Q: The target is peroxisome biogenesis protein 19-2-like from Mesangiospermae, possibly just one domain of it: MESIVETMMQQLLSKEILYEPMKEIGERYPQWLEEHKASLSKEEYERYSHQHELIKELNGVYENEPNNFTRIVDLMQKMQECGQPPNDIVQELAPEFDFSNLGQLSPEMQESPQNCCIM

The starting design is a 69-residue minibinder: NKLKRAIRRLLRIMAILAIFYGGSEEAPEKLKEYIKEELKKETEDEEEAEEIAEMFKEMYEMLVEYLNQ

The two are predicted to dock like this:
Amino acid sequence: MESIVETMMQQLLSKEILYEPMKEIGERYPQWLEEHKASLSKEEYERYSHQHELIKELNGVYENEPNNFTRIVDLMQKMQECGQPPNDIVQELAPEFDFSNLGQLSPEMQESPQNCCIM
Amino acid sequence: NKLKRAIRRLLRIMAILAIFYGGSEEAPEKLKEYIKEELKKETEDEEEAEEIAEMFKEMYEMLVEYLNQ
């Protein structure tokens, strides 16, 4: 049973589904960070920079080791801990889906209270 | 064929939501309603669109739980 669920989750996180959008998202971070640097706190800037590094690392795994799902899942768990992305960036992938009003944290996420990056 | 392409595109949105917005209490229902409306553009069977959208919501919730382990 767990291997069936694991196979289904691996398909949802596969290169075929996620590589292009993750590559596109990652390519937007350098310019977005530069444009918003003055308005971001130090902590926010470091969080988004770390998120960008995780995305680049994930894209590298898709390019070089696309079946290394242990590594892919590990990176995605770290990305979840890093918090929400800049909405502008992900909004380009689904222009009609509104990412901006999704709230902040579920009660279950409060049990991991540290910010993803440095806290 | 159009339905299959739409479903594949929507799987990408669902996975992105799970990865980046997995802590949102509002995301599961918002995803379902979005998917239902997108599927209604591809099929006249509104009941089928609702059933498929509910399946996506359930898969999203499973994916979020999987990533939290």

Where do they meet?

A: The binder's first helix lies against a largely hydrophobic target surface including Leu18, Met22 and Met79. Its second helix meets the target loop around Glu96 and Phe97, and its third covers target Met9, Leu13 and Val73. All structures and outcomes here are a model's predictions, plausible but unconfirmed by measurement.

Q: Each round edits the template, the best design so far. The first combines Y34F, E38N and Y66F. Binder Tyr34 touches target Glu96 and Phe97, binder Glu38 sits near that same glutamate, and binder Tyr66 meets target Glu6, Met9 and Val73. What happens?

A: The design ranks about the same, so the template stays. Binder Phe34 keeps its partners, Asn38 has no lasting contact, and Phe66 trades target Glu6 for Phe69. Opposing effects could be hidden here.

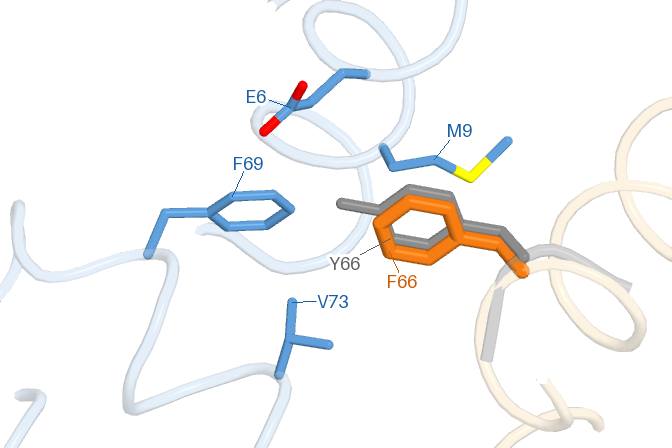
Y66F beside target Glu6, Met9, Phe69 and Val73, with the old side chain gray, the new one orange and target residues blue. In every panel, a dashed line is a polar contact in that particular model; the discussion ignores those that don't recur across predictions.

Q: What about N68L, where the third helix grazes target Gln80?

A: The ranking hardly moves. Leucine also only brushes Gln80, probably too lightly to matter.

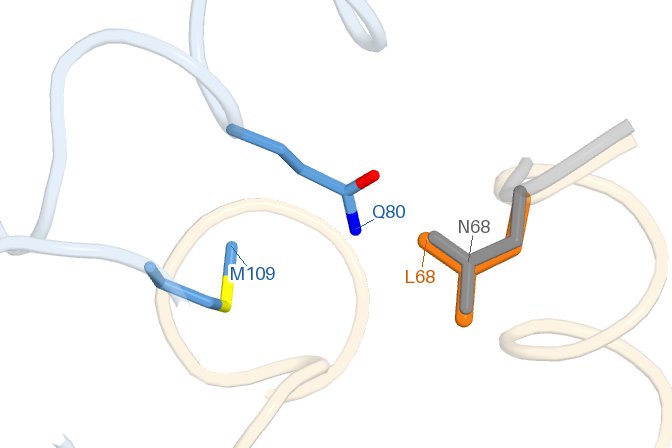
N68L with target Gln80 and Met109.

Q: E38Y removes the second helix's negative charge near target Glu96. How does it fare?

A: It ranks level with the template. The tyrosine finds no stable partner, and the like charges apparently cost little.

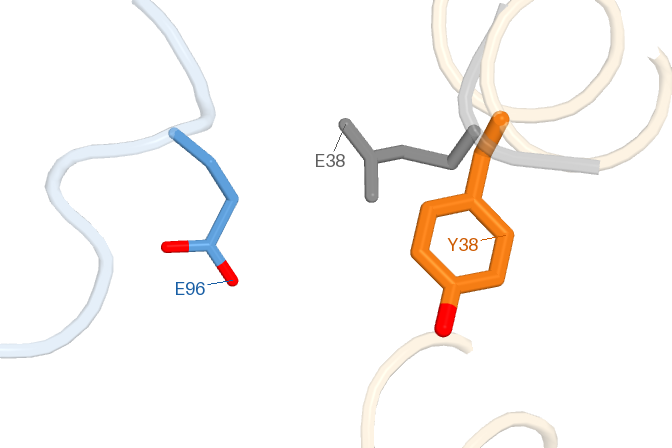
E38Y with target Glu96.

Q: On the same helix, K30M replaces a lysine resting against target Phe97 and Leu102. And the result?

A: It ranks higher and becomes the template. Methionine keeps those contacts and adds target Asp98 and Asn101. A flexible, uncharged chain probably suits this partly hydrophobic loop better than a charged one.

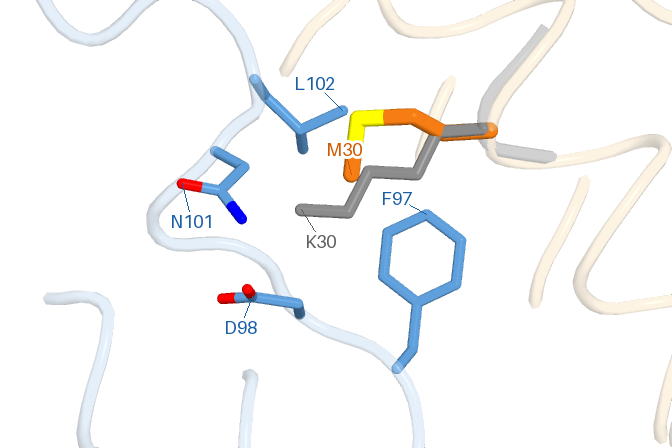
K30M with target Phe97, Asp98, Asn101 and Leu102.

Q: Binder Tyr66 now lies against target Met9, Leu13 and Val73. What does Y66V do?

A: By the model, binding becomes less likely. Valine reaches only Met9, suggesting that it is too short to span this patch as a ring does.

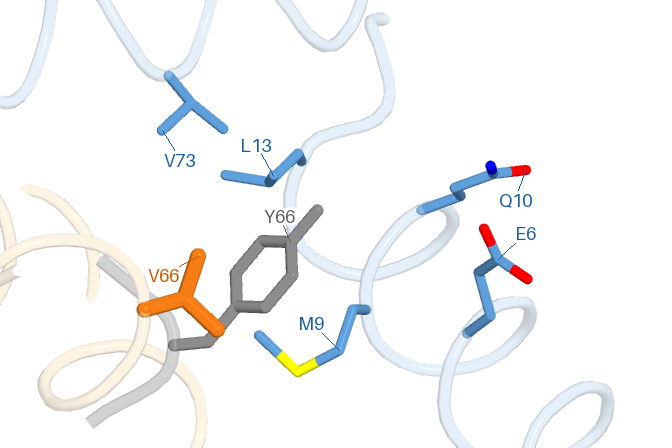
Y66V with target Met9, Leu13 and Val73.

Q: And M30V, at the methionine touching target Phe97, Asp98, Asn101 and Leu102?

A: That ranks lower, so binder Met30 stays. Valine holds target Phe97 and Leu102 but loses the others. Reach seems to matter as well as hydrophobicity.

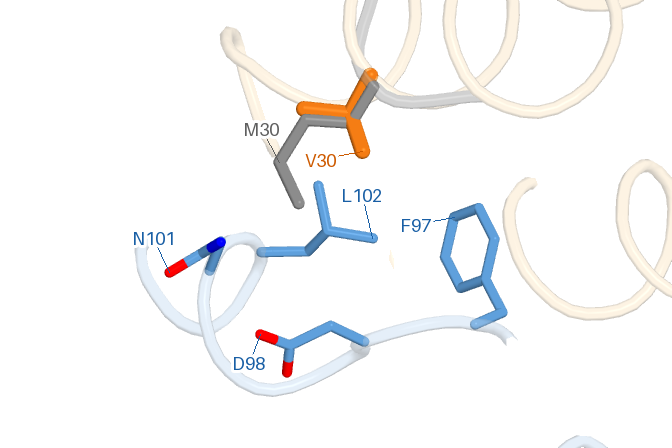
M30V with target Phe97, Asp98, Asn101 and Leu102.

Q: Next come L11P, K41Y and L63R, one per helix. Binder Leu11 skims target Leu12 and Ile17, binder Lys41 forms a salt bridge with target Glu96, and binder Leu63 sits against target Met9, Leu12 and Leu13. What follows?

A: The design ranks far lower. The proline grazes target Ile17 and Pro21, the tyrosine loses the bridge, and the arginine keeps leucine's neighbors. Proline may disrupt the helix, and arginine brings charge into a greasy patch, but the blame cannot be divided.

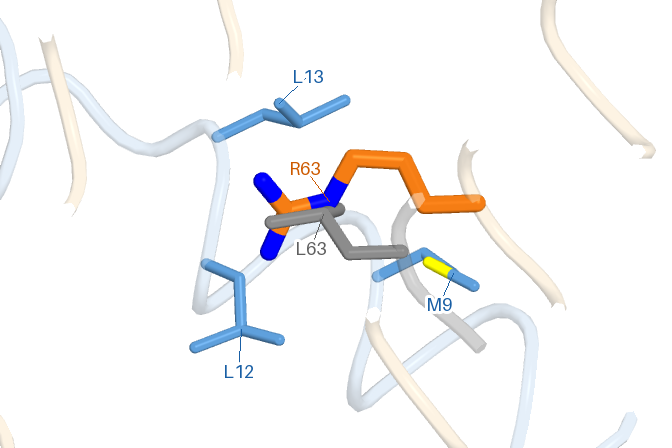
L63R with target Met9, Leu12 and Leu13.

Q: What of Y34F alone, where the tyrosine leans on target Glu96 and Phe97?

A: It ranks lower. Phenylalanine keeps both partners, so its own contacts don't explain the drop. Elsewhere, binder Arg9 replaces binder Lys41 in the salt bridge to target Glu96.

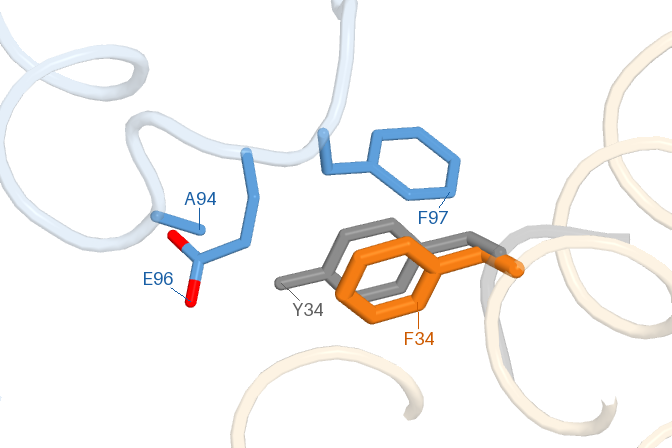
Y34F with target Ala94, Glu96 and Phe97.

Q: Now take R12M, Y21F and L63K together. Binder Arg12, in the first helix, hydrogen-bonds to the backbone of target Glu16 and Ile17 and touches Pro21. Binder Tyr21, in a loop, hydrogen-bonds to target Asn87 amid Gln84, Pro85, Phe99 and Leu102. Binder Leu63 covers target Met9, Leu12 and Leu13.

A: This design is less likely to bind, by the model. The methionine lies along target Pro21, Glu24, Ile25 and Leu93 without the backbone bonds. The phenylalanine loses target Asn87 and Leu102, and the lysine leaves target Met9 while bonding to Leu12's backbone. Any of these could contribute.

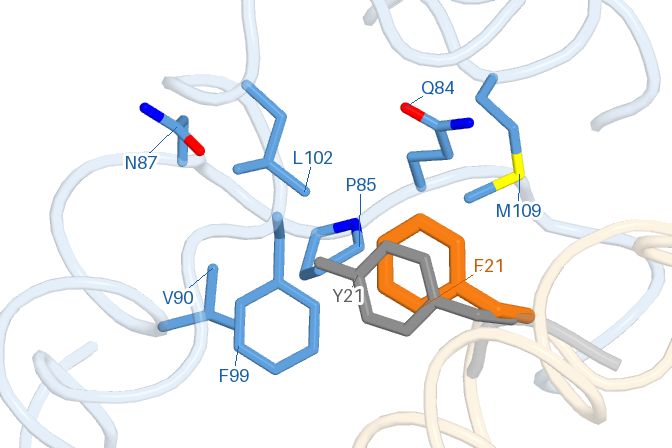
Y21F with target Gln84, Pro85, Asn87, Phe99 and Leu102.

Q: How does L63N do by itself, at that leucine facing target Met9, Leu12 and Leu13?

A: It falls far below the template. Asparagine keeps Met9 and Leu12 but loses Leu13. The patch probably dislikes polar groups, which also fits the rounds containing arginine and lysine here.

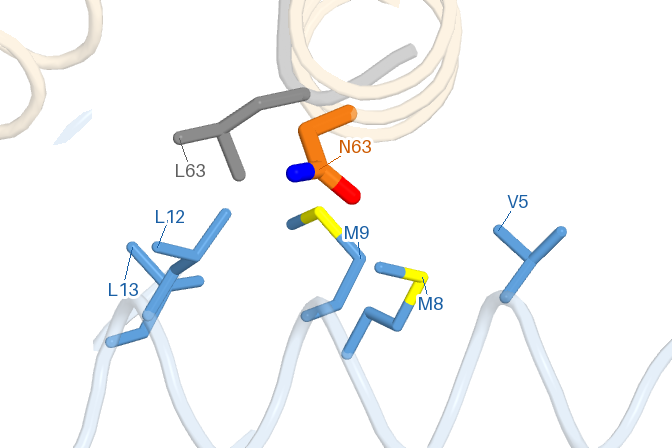
L63N with target Met9, Leu12 and Leu13.

Q: Another round joins S24W, Y34L and L67Y. Binder Ser24, in a loop, brushes target Leu102, and binder Tyr34 meets target Glu96 and Phe97. Binder Leu67 touches target Met76, and its backbone hydrogen-bonds to target Gln77. Where does this land?

A: Much lower. The tryptophan spreads over target Leu102, Leu105, Ser106 and Met109, and the new tyrosine adds target Gln80, while binder Leu34 loses target Glu96. Losing that ring or crowding the interface may hurt, but neither is isolated. Extra contact does not guarantee a higher rank.

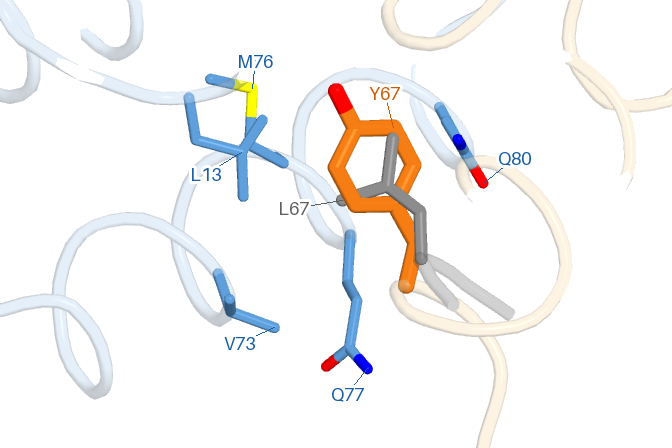
L67Y with target Met76, Gln77 and Gln80.

Q: G22Q changes a loop glycine in faint contact with target Gln80. What is predicted?

A: A lower rank. Glutamine settles against Gln80, but binder Arg12 and Met14 lose contacts with target Ile17 and Leu12, respectively. The loop may need glycine's backbone freedom.

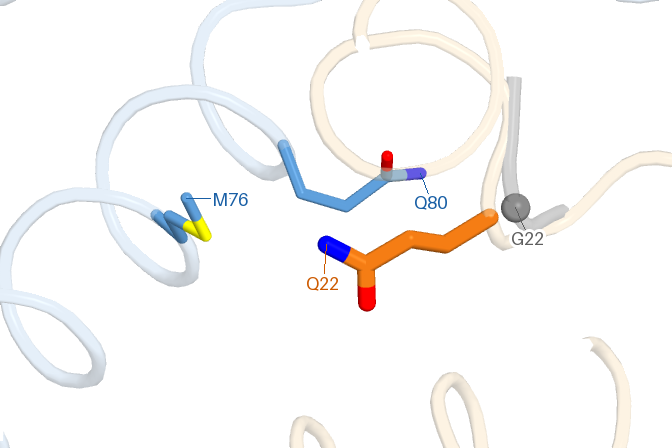
G22Q with target Met76 and Gln80.

Q: What about R12Q? The arginine bonds to the backbone of target Glu16 and Ile17, and lies against Ile17 and Pro21.

A: The model makes this more likely to bind, and it joins K30M in the template. Glutamine keeps all but the Glu16 bond. Binder Ile16 gains target Pro21 and Ile25, and binder Arg8 forms a salt bridge with target Glu20. A smaller residue may let the helix seat better.

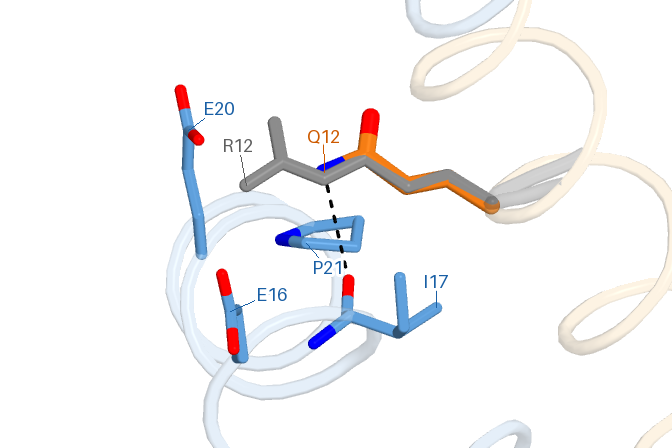
R12Q with target Glu16, Ile17, Glu20 and Pro21.

Q: Binder Phe20 ends the first helix against target Met22, Met79 and Pro85. How does F20H compare?

A: It ranks far lower. Histidine retains only Pro85, and binder Ile16 and Ile19 both lose target Leu18. The smaller, more polar ring is probably a poor match for the methionines.

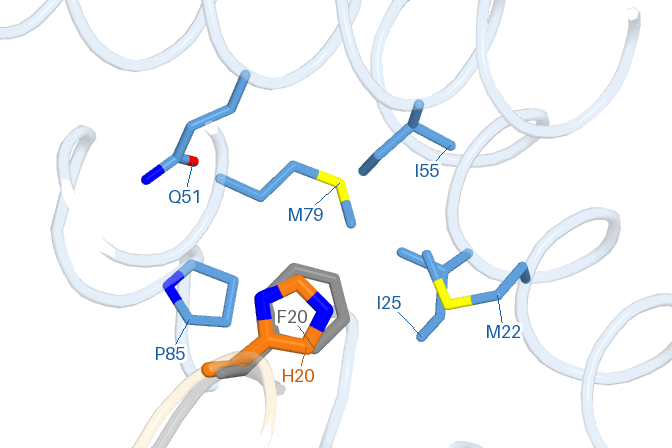
F20H with target Met22, Met79 and Pro85.

Q: And E37R, at a second-helix glutamate with no regular target partner?

A: The rank is essentially unchanged, and the edit is not kept. Arginine only just reaches target Glu96, perhaps too loosely for the opposite charges to help.

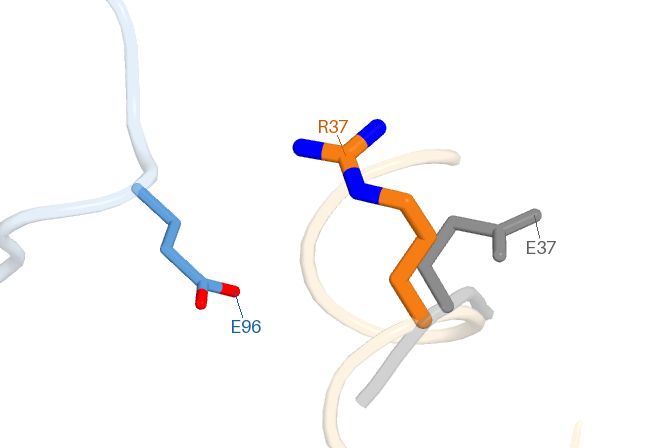
E37R with target Glu96.

Q: Suppose Q12G, Y34F and E37R come together. Binder Gln12 touches target Ile17 and Pro21 and bonds to Ile17's backbone, binder Tyr34 rests on target Glu96 and Phe97, and binder Glu37 has no steady partner.

A: The combination ranks higher, and all three edits enter the template. Glycine only skims the target, while binder Ile16 gains target Met22 and loses Pro21. The phenylalanine keeps tyrosine's partners, and the arginine hydrogen-bonds to target Glu96's backbone. Less bulk at binder position 12 may help again. But Q12G is never tried alone, and singly Y34F ranks lower and E37R level, so the edits may depend on one another.

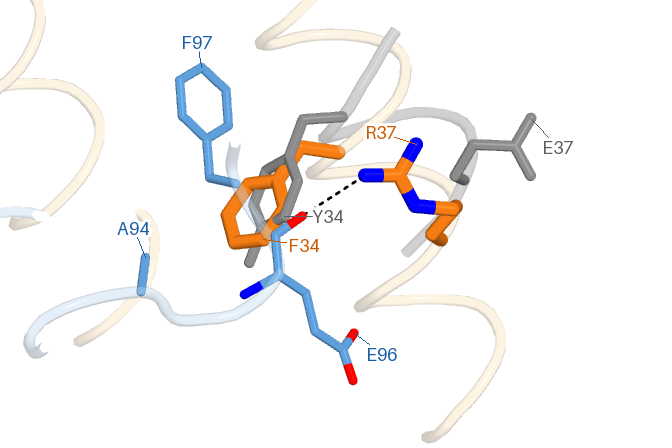
Y34F and E37R with target Ala94, Glu96 and Phe97.

Q: Binder Tyr21 now contacts target Gln84, Phe99 and Leu102. What does Y21L bring?

A: Predicted binding is less likely. Leucine keeps those partners and adds target Phe97, so local contacts don't explain it. Binder Phe34 and Lys41 lose target Glu96, hinting that the target loop shifts.

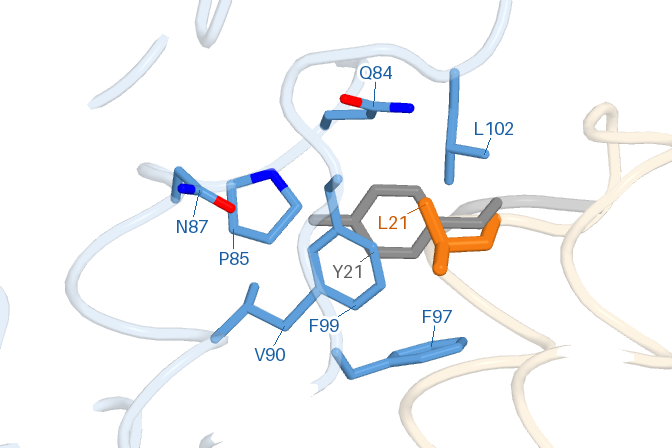
Y21L with target Gln84, Phe97, Phe99 and Leu102.

Q: And F20V, replacing the ring against target Met22, Met79 and Pro85?

A: It ranks below the template. Valine touches target Gln84 and Pro85 but neither methionine. Together with histidine's result, this suggests that the position needs both size and hydrophobicity.

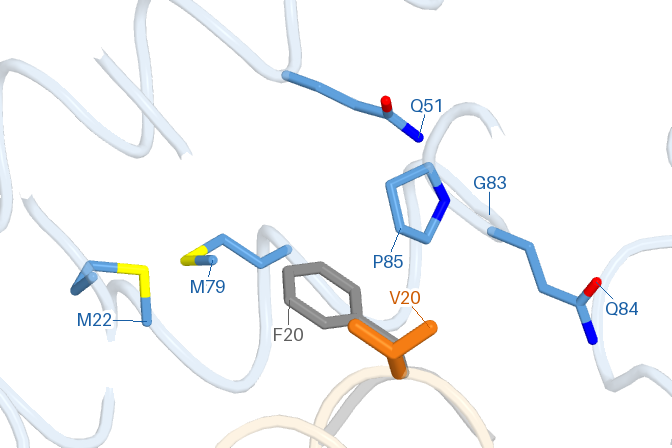
F20V with target Met22, Met79, Gln84 and Pro85.

Q: Which design is best overall?

A: The one carrying R12G, K30M, Y34F and E37R relative to the start. It ranks far higher than the starting design, with a confidently predicted interface: NKLKRAIRRLLGIMAILAIFYGGSEEAPEMLKEFIKRELKKETEDEEEAEEIAEMFKEMYEMLVEYLNQ

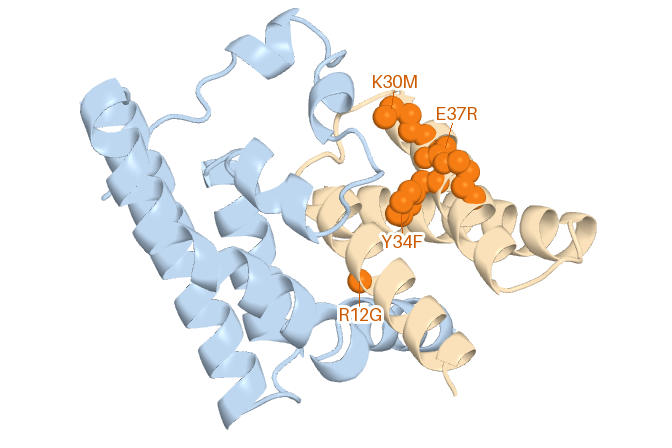
The final complex, with the target pale blue, the binder pale orange and side chains that differ from the start as orange spheres.

Q: So what does this target want from a binder?

A: The predictions favor a broad hydrophobic face. Binder Ile13, Ile16, Leu17 and Ile19 line it, though no edit tests them. The clearest preferences on the binder are a large nonpolar ring at 20 for target Met22 and Met79, leucine at 63 for target Met9 and Leu13, and a long, uncharged chain at 30 for target Phe97 and Leu102. Tyrosine outranks the smaller aliphatic residues tried at 21 and 66, and glycine outranks glutamine at 22.

At the edges, the favored binder has a small residue at 12, a ring at 34, and positive side chains at 8, 9, 37 and 41 near target Glu16, Glu24 and Glu96. Its Gly12, Phe34 and Arg37 are supported only as a set. The predictions argue against polar groups at binder positions 20 and 63, short side chains at 20, 30 and 66, and, less certainly, proline within the first helix.